Target, a bacterial glutaredoxin family protein: MANFTRVEGKDKGRIELYAISTCVWCKKARNLLDERGVEYFYIYVDLLESEENSKIKEDIKKWNPLCSFPTLIFDGERCVVGFDEGKILKELG

Starting antibody Fv: VH: EVKLEESGGGLVQPGGSMKLSCAASGFNFKKQPMDWVRQSPEKGLEWVAEIEPKSRNYAIHYAESVKGRFTVSRDDSKSSVYLQMNSLRAEDTGIYYCSGVQLAYWGQGTLVTVSA VL: QVVLTQSPGIMSASPGEKVTITCSASSSVYNVYWFQQKPGTSPKLWIYSTSQLVSGVPARFRGSGSGTSYSLTISRMEAEDAATYYCQQEYNGIITFGGGTKLEIK

Computed backbone of the complex, before any changes:
Amino acid sequence: MANFTRVEGKDKGRIELYAISTCVWCKKARNLLDERGVEYFYIYVDLLESEENSKIKEDIKKWNPLCSFPTLIFDGERCVVGFDEGKILKELG
Amino acid sequence: EVKLEESGGGLVQPGGSMKLSCAASGFNFKKQPMDWVRQSPEKGLEWVAEIEPKSRNYAIHYAESVKGRFTVSRDDSKSSVYLQMNSLRAEDTGIYYCSGVQLAYWGQGTLVTVSA
Amino acid sequence: QVVLTQSPGIMSASPGEKVTITCSASSSVYNVYWFQQKPGTSPKLWIYSTSQLVSGVPARFRGSGSGTSYSLTISRMEAEDAATYYCQQEYNGIITFGGGTKLEIK
Repeated sequence: MANFTRVEGKDKGRIELYAISTCVWCKKARNLLDERGVEYFYIYVDLLESEENSKIKEDIKKWNPLCSFPTLIFDGERCVVGFDEGKILKELG
Repeated sequence: EVKLEESGGGLVQPGGSMKLSCAASGFNFKKQPMDWVRQSPEKGLEWVAEIEPKSRNYAIHYAESVKGRFTVSRDDSKSSVYLQMNSLRAEDTGIYYCSGVQLAYWGQGTLVTVSA
Repeated sequence: QVVLTQSPGIMSASPGEKVTITCSASSSVYNVYWFQQKPGTSPKLWIYSTSQLVSGVPARFRGSGSGTSYSLTISRMEAEDAATYYCQQEYNGIITFGGGTKLEIK
């Protein structure tokens, strides 16, 4: 598995956040998840070695062909593209 | 490469019925909501319906203008989504698009003409 | 449901002019999305999540806004920017589009 960082919180299912370390929208996505106190996992794709960076981008494209950031995956089942508070809140229930 | 191909449009009389189909490829179809959006010169783009994936119990949302007359469905084994249109009216005339990945990708559309 | 009102309905701009298209929501929404459509083609997602450009969209495009007031701006009009632009939002599972703005090149 890639180098995801776990943030402790309430179990609302498996939440994975693909991000860029300097991306304002990615920071907003983390802030929202942190404010809701939910457990999630995140990775800064721009900080990965070239080979793993390329592999992770191909994985993202299976969910989000735009390969844009942030990309959130819920329960390994559903994708939210970009920072969309309404869609993220919908997934958190 | 994401592909969405609509079919089933044509000419139909008011009060008639028609079923549209959309075949999808190039993304995780089974895990994405799928949408129908229509377009006419009079109203521009108008969202019609959305069907959610199995993981959200295939929940369905309709625009008020079509509720009770249209039924959206999907067949995950065929990567296909459908729109059954009944009690058609002149104002249902337009190009019907299948859309996926949160409206990021659109087919070419299929023309539905409701005219006597 | 949330009504999106775009302004203007039609406009013309010369090359190099700044263009601003507005999208007003009848009640507060989380984000607005923008689509570009040229005659004979399907709409293309152009700006997502209010201000994020789709890959390949020229940097002269900018999206902005919050609450009920959103805009698409082109810093310097180019001939290829002539198209119809639609705003779109989703609230409580219901999707609505603005009426469109037809942008023509002079």

Binder residues are marked HC (heavy chain) or LC (light chain), and unmarked residues belong to the target. Numbering runs sequentially along each chain and follows no antibody scheme. All structures and binding effects described here come from computation and have not been measured.

In the starting model, the HC covers helical Trp63, the adjoining loop at Pro65 and Leu66, and the strand from Glu77 to Cys79. It also reaches Lys87 and Lys90 in the last helix. The LC meets Trp25, Ser68, the loop from Gly82 to Asp84, and Glu85, Gly86 and Leu89 in that same last helix. Each variant is compared with the incumbent, the best design up to that point.

## Variant 1: HC N28W

Binding of the target after HC N28W is predicted to improve. HC Asn28, in CDR-H1, only grazes Lys62 and Trp63, whereas tryptophan rests against both and its backbone hydrogen-bonds to that of Lys62. The broad indole plausibly buries more of the lysine's aliphatic stem and the neighboring ring. Elsewhere, LC Gln52 gains a hydrogen bond to the Phe69 backbone, and HC Gln102 loses one to Lys87. This variant becomes the incumbent.

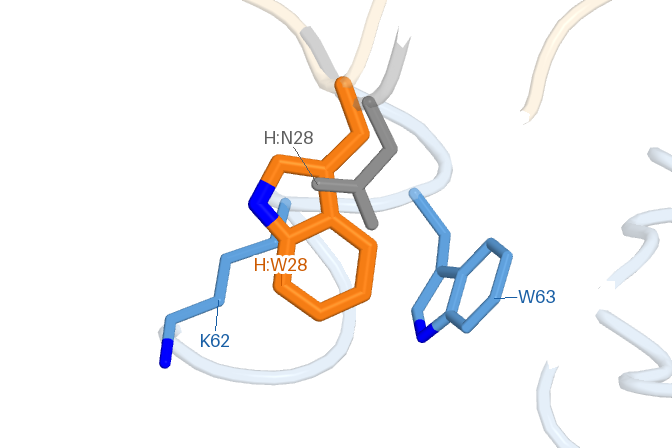
HC N28W beside Lys62 and Trp63, with the old side chain in gray, the new one in orange and target residues in blue. Dashes in these pictures mark polar contacts in a single prediction; only those that persist from model to model count as bonds in the text.

## Variant 2: HC Q32H

Our model estimates that HC Q32H boosts binding greatly. Like the glutamine it replaces in CDR-H1, histidine hydrogen-bonds to the Trp63 backbone, but it also lies against Cys79. A flat, less flexible side chain that keeps the polar contact while adding packing may explain the gain. HC Phe27 also settles against Pro65, while HC Gln102 gives up its bond to the Cys79 backbone. The substitution is carried forward.

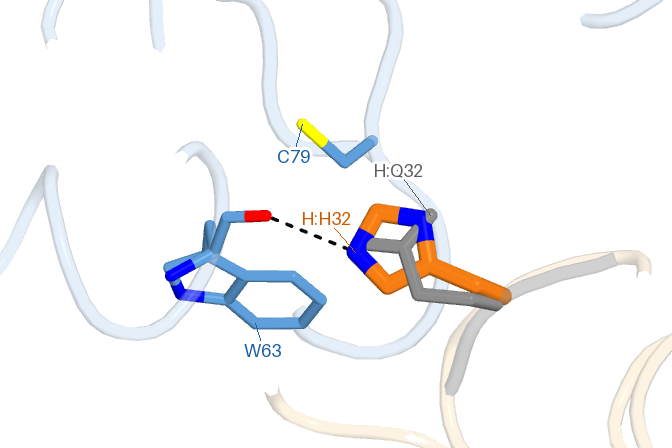
HC Q32H with Trp63 and Cys79.

## Variant 3: LC E90Y + LC G93D

For LC E90Y + LC G93D, the computed effect on binding is favorable. Both positions lie in CDR-L3. LC Tyr90 trades the glutamate's salt bridge to Lys87 for packing against that lysine. LC Asp93 forms a salt bridge to Lys90, where glycine had no lasting contact. An acid suits this lysine-bearing face of the helix, but the comparison cannot divide the credit. Both substitutions enter the incumbent.

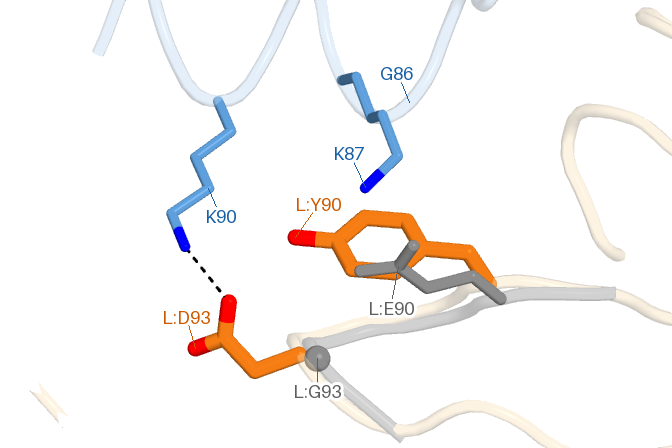
LC E90Y + LC G93D with Gly86, Lys87 and Lys90.

## Variant 4: HC Q102E

Swapping in HC Q102E is expected to leave the Fv a weaker binder. HC Gln102, in CDR-H3, hydrogen-bonds to the Val81 backbone and sits against Val81 and Lys87. Glutamate keeps these contacts, adds packing with Val80 and forms a salt bridge to Lys87, but it also brings a negative charge near Asp84. Repulsion and the cost of partly burying a carboxylate may outweigh the new ion pair. The incumbent stands.

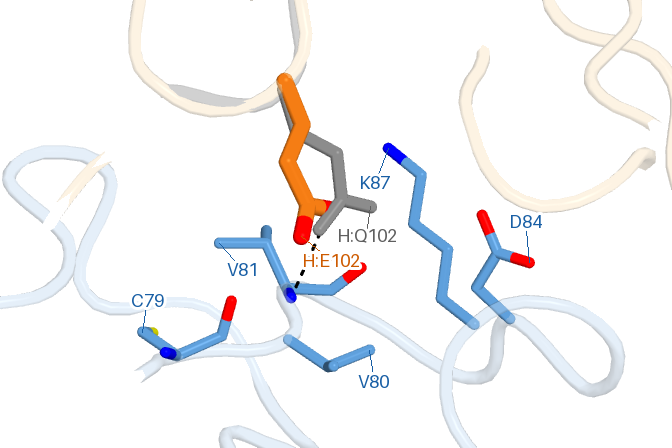
HC Q102E with Cys79, Val80, Val81, Asp84 and Lys87.

## Variant 5: HC R56E + LC D93Y

On this prediction, HC R56E + LC D93Y would make binding much weaker. In the incumbent, HC Arg56 of CDR-H2 lies against Arg78 despite their like charges and pairs with Glu91, while LC Asp93 pairs with Lys90. The variant cannot be placed reliably on the target, so its contacts are unknown. Removing both salt bridges is a plausible cause, and neither substitution is kept.

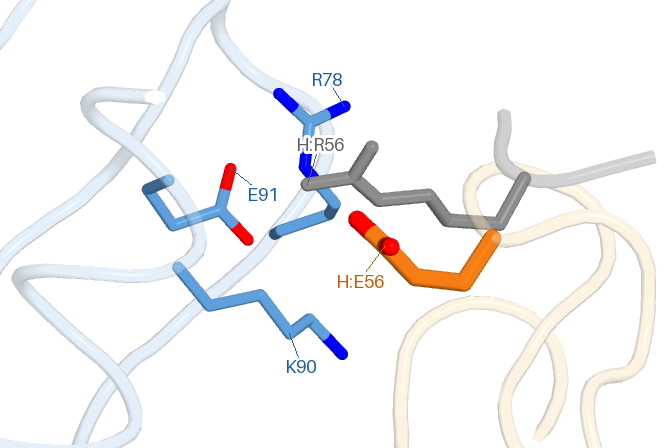
HC R56E with Arg78, Lys90 and Glu91.

## Variant 6: HC W28N + LC Y30R

HC W28N + LC Y30R is a predicted loss for binding. The restored HC Asn28 touches Lys62 and hydrogen-bonds to it through the backbone, but the packing with Trp63 is gone. In CDR-L1, LC Tyr30 had covered Glu85, Gly86 and Leu89, whereas arginine engages only Glu85, with which it forms a salt bridge. That charge pair apparently cannot offset the loss of aromatic surface at the two positions. The incumbent is unchanged.

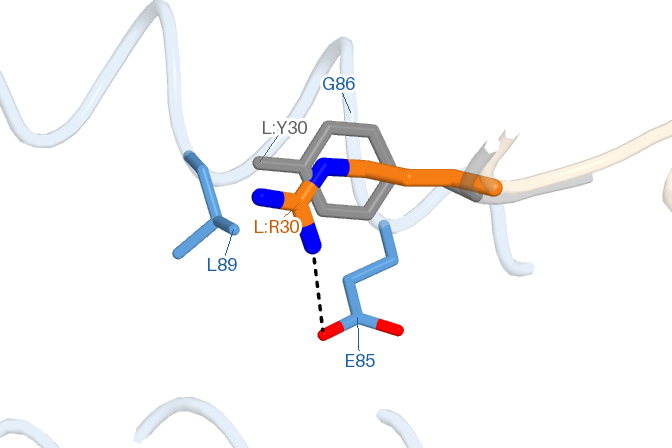
LC Y30R with Glu85, Gly86 and Leu89.

## Variant 7: HC Q102E + LC Y90F

Binding after HC Q102E + LC Y90F is predicted to deteriorate sharply. HC Glu102 again bridges to Lys87 while sitting close to Asp84. LC Phe90 leans on Lys87 just as tyrosine does. The loss exceeds that of HC Q102E alone, which suggests that removing the hydroxyl adds a cost in this setting, although the contacts do not show why. Both are discarded.

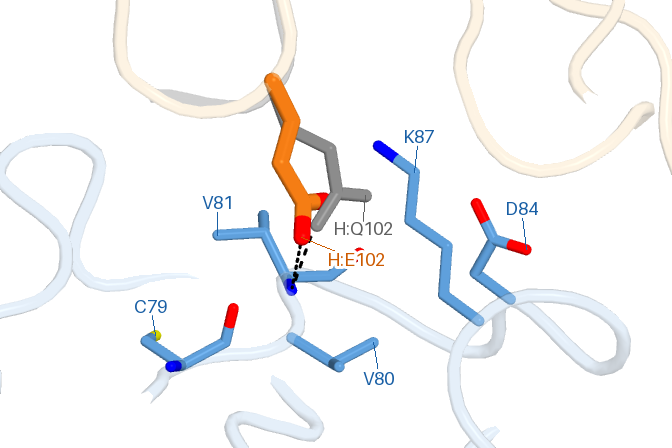
HC Q102E with Cys79, Val80, Val81, Asp84 and Lys87.

## Variant 8: HC Q102V

Our model estimates that HC Q102V diminishes binding. Valine still touches Val81, but it cannot hydrogen-bond to that backbone through its side chain and no longer reaches Lys87. Nearby, HC Tyr105 loses both its packing and its hydrogen bond with Leu66. Together with the glutamate result, this suggests that the position needs length and polarity without charge. HC Gln102 stays.

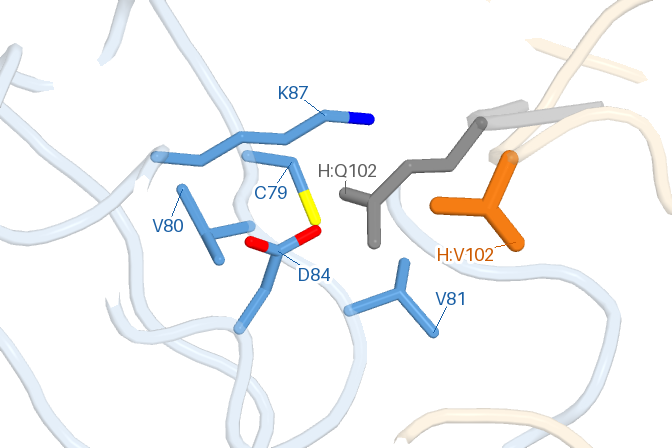
HC Q102V with Cys79, Val80, Val81, Asp84 and Lys87.

## Variant 9: HC G26T

For HC G26T, the computed effect on binding is strongly unfavorable. HC Gly26 only brushes Pro65, and threonine makes no persistent target contact. The changes appear further along CDR-H1: HC Phe27 gains contact with Lys62, but HC Trp28 leaves Lys62 and Trp63, and HC Lys31 loses its hydrogen bond to the Gly76 backbone. Glycine probably permits a loop shape that a β-branched residue resists, and it is retained.

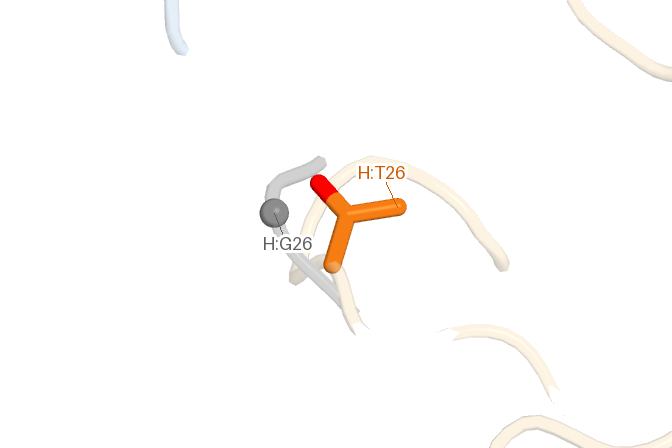
HC G26T, with no target residue near enough to be drawn.

## Variant 10: LC V54L + LC Y90E

Swapping in LC V54L + LC Y90E is expected to leave the Fv a stronger binder. In CDR-L2, LC Val54 hardly reaches Leu66, while the longer leucine makes a hydrophobic contact with it. LC Glu90, the starting residue, recovers its salt bridge to Lys87 in place of the tyrosine's packing. HC Gln102 also gains contact with Val80. Either substitution could contribute, and the pair is adopted, with LC Asp93 still in place.

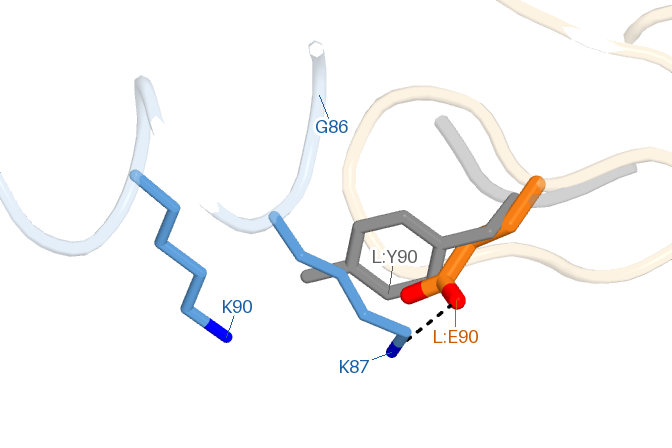
LC Y90E with Gly86, Lys87 and Lys90.

## Variant 11: LC S49Y

On this prediction, LC S49Y would make binding weaker. LC Ser49, in CDR-L2, hydrogen-bonds to the Phe83 backbone, and tyrosine exchanges that bond for packing against Trp25 and Gly82. LC Ser51 also loses its hydrogen bond to Trp25, although LC Tyr48 gains one to Ser68. The ring seems too bulky for a spot where small hydroxyl side chains fit closely. The incumbent holds.

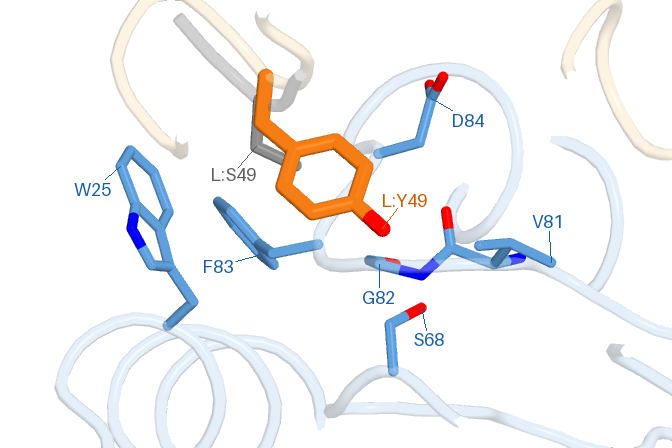
LC S49Y with Trp25, Ser68, Val81, Gly82, Phe83 and Asp84.

## Variant 12: LC Q52F

LC Q52F is a modelled loss for binding. LC Gln52, also in CDR-L2, both rests on Trp25 and hydrogen-bonds to the Phe69 backbone. Phenylalanine preserves only the Trp25 contact. The likely cost is the missing hydrogen bond, for which the aromatic ring finds no new partner in return. Glutamine is kept.

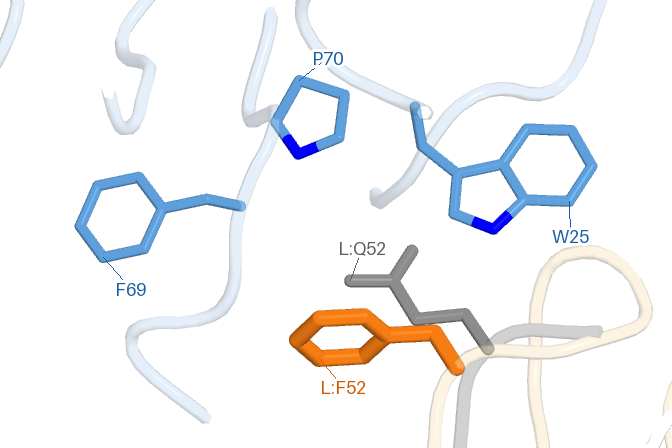
LC Q52F with Trp25, Phe69 and Pro70.

## Variant 13: HC S55D + LC D93Q

Binding after HC S55D + LC D93Q is predicted to deteriorate greatly. HC Ser55, in CDR-H2, sits against Glu77 and Arg78 and hydrogen-bonds to the arginine. Aspartate forms a salt bridge to Arg78 but crowds the like-charged Glu77. LC Gln93 gives up the salt bridge to Lys90 and scarcely contacts it. HC His32 also leaves Cys79, while LC Gln52 gains a bond to the Phe83 backbone. Either charge change could be responsible, and neither is adopted.

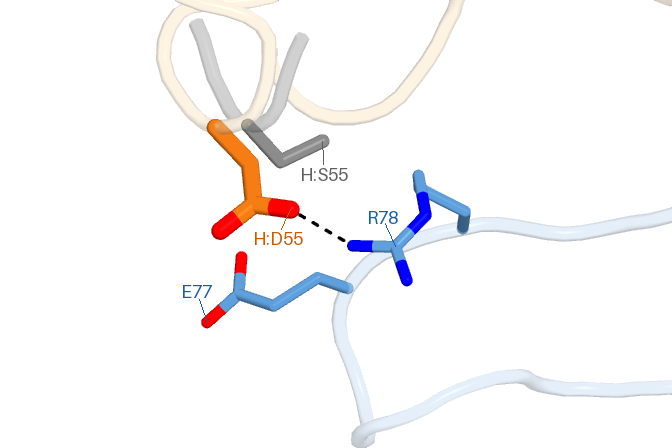
HC S55D with Glu77 and Arg78.

## Variant 14: HC W28N + HC S55A

Our model estimates that HC W28N + HC S55A diminishes binding substantially. HC Asn28 makes only glancing contact with Lys62, where tryptophan covered both Lys62 and Trp63. HC Ala55 stays against Glu77 and Arg78 but lacks the hydroxyl that bonds to the arginine. HC Lys31 also loses its bond to the Gly76 backbone. The result fits the earlier evidence for tryptophan, but leaves the alanine's share unresolved. The incumbent remains.

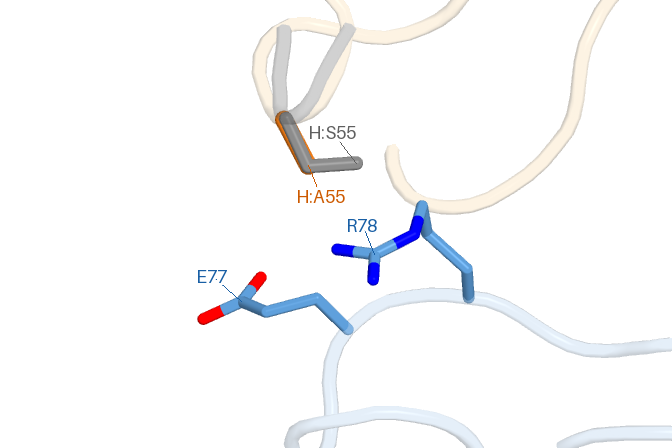
HC S55A with Glu77 and Arg78.

## Variant 15: HC S55V + HC Q102V

For HC S55V + HC Q102V, the computed effect on binding is strongly unfavorable. HC Val55 retains packing but loses the hydrogen bond to Arg78. HC Val102 touches Val81 alone, without the backbone bond or the contacts with Val80 and Lys87. LC Tyr48 gains contact with Ser68, but HC Phe27 leaves Pro65 and HC Lys31 leaves Gly76 and Glu77. Removing polar anchors along this strand appears to loosen CDR-H1 as well. The pair is rejected.

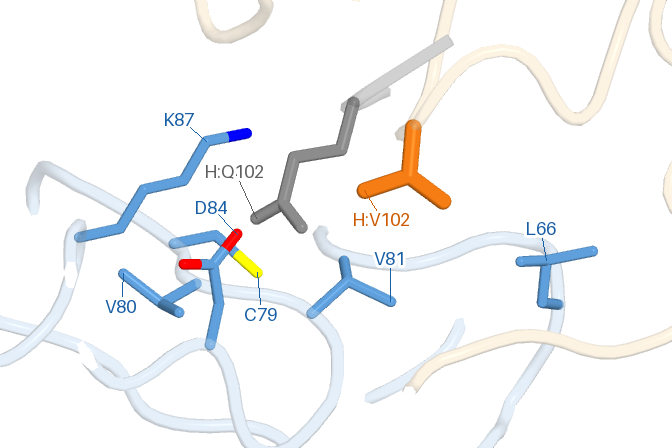
HC Q102V with Leu66, Cys79, Val80, Val81, Asp84 and Lys87.

## Variant 16: HC R56W + HC Y105M

Swapping in HC R56W + HC Y105M is expected to leave the Fv a much weaker binder. HC Trp56 spreads across Arg78, Lys90 and Glu91, relieving the proximity of like charges but forfeiting the salt bridge to Glu91. In CDR-H3, HC Met105 keeps the tyrosine's packing with Pro65 and Leu66 but lacks its hydrogen bond to the Leu66 backbone. Nonpolar contact seems a poor replacement for these polar interactions taken together. Neither substitution is carried forward.

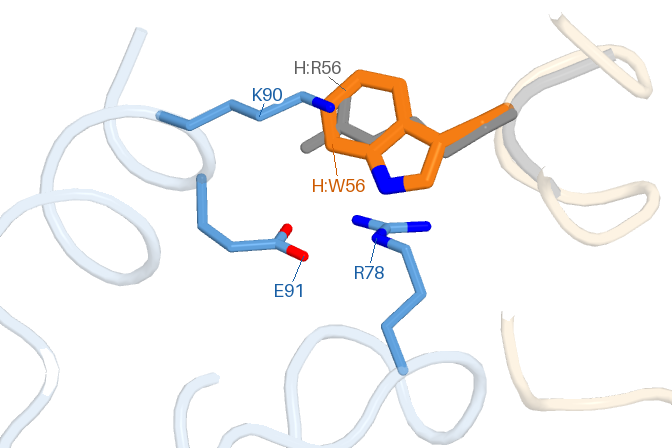
HC R56W with Arg78, Lys90 and Glu91.

## Variant 17: LC N31Y

On this prediction, LC N31Y would make binding weaker. LC Asn31, in CDR-L1, lies at the fringe of Phe83, Asp84 and Glu85. Tyrosine presses against Asp84 and hydrogen-bonds to it. These added contacts do not explain the decline, and the incumbent is retained.

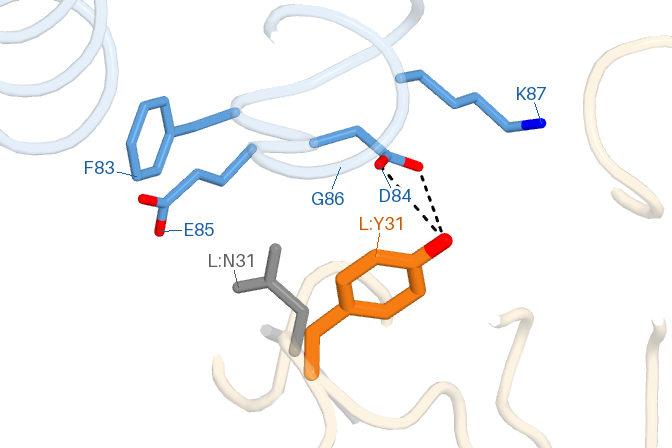
LC N31Y with Phe83, Asp84, Glu85, Gly86 and Lys87.

## Final design and target preferences

The best design is variant 10, which differs from the start by HC N28W + HC Q32H + LC V54L + LC G93D. It is predicted to bind far better than the starting Fv, and its interface is modelled with confidence.

Final sequence: VH: EVKLEESGGGLVQPGGSMKLSCAASGFWFKKHPMDWVRQSPEKGLEWVAEIEPKSRNYAIHYAESVKGRFTVSRDDSKSSVYLQMNSLRAEDTGIYYCSGVQLAYWGQGTLVTVSA VL: QVVLTQSPGIMSASPGEKVTITCSASSSVYNVYWFQQKPGTSPKLWIYSTSQLLSGVPARFRGSGSGTSYSLTISRMEAEDAATYYCQQEYNDIITFGGGTKLEIK

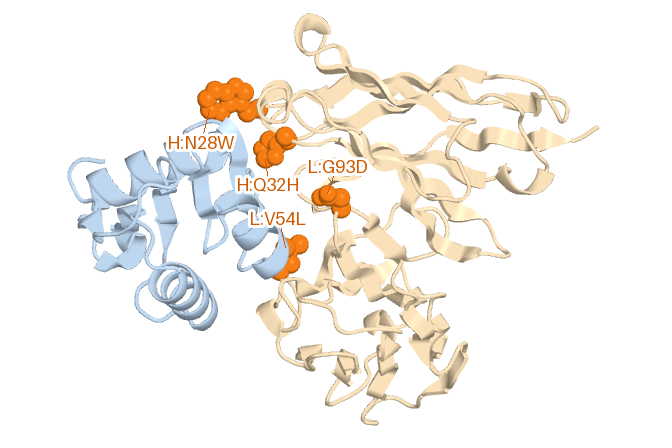
The final complex, with the target in pale blue, the binder in pale orange and the side chains that differ from the start as orange spheres.

The predictions favor a CDR-H1 that fits closely around Lys62, Trp63 and Cys79. HC Trp28 supplies a broad aromatic face, HC His32 combines a backbone hydrogen bond with packing, and HC Gly26 appears to preserve the loop's shape. The Pro65 and Leu66 patch takes hydrophobic and aromatic partners, including HC Phe27, HC Tyr105 and LC Leu54.

Where the target exposes backbone, the predictions favor neutral hydrogen-bonding side chains: HC Gln102 at Val81, LC Ser49 at Phe83 and LC Gln52 at Phe69. The best design also places HC Ser55 between the opposite charges of Glu77 and Arg78, and LC Tyr30 over Glu85, Gly86 and Leu89. It meets the charges of the last helix with LC Glu90 at Lys87, HC Glu52 and LC Asp93 at Lys90, and HC Arg56 at Glu91. Support for these latter choices is less direct, because they were changed only in combination or, for HC Glu52, not at all.

The predictions disfavor an acid at HC 102 beside Asp84, threonine at HC 26, bulky rings at LC 31 and LC 49, and nonpolar replacements for side chains that hydrogen-bond to the target backbone. Added packing appears most useful where the existing polar contact survives.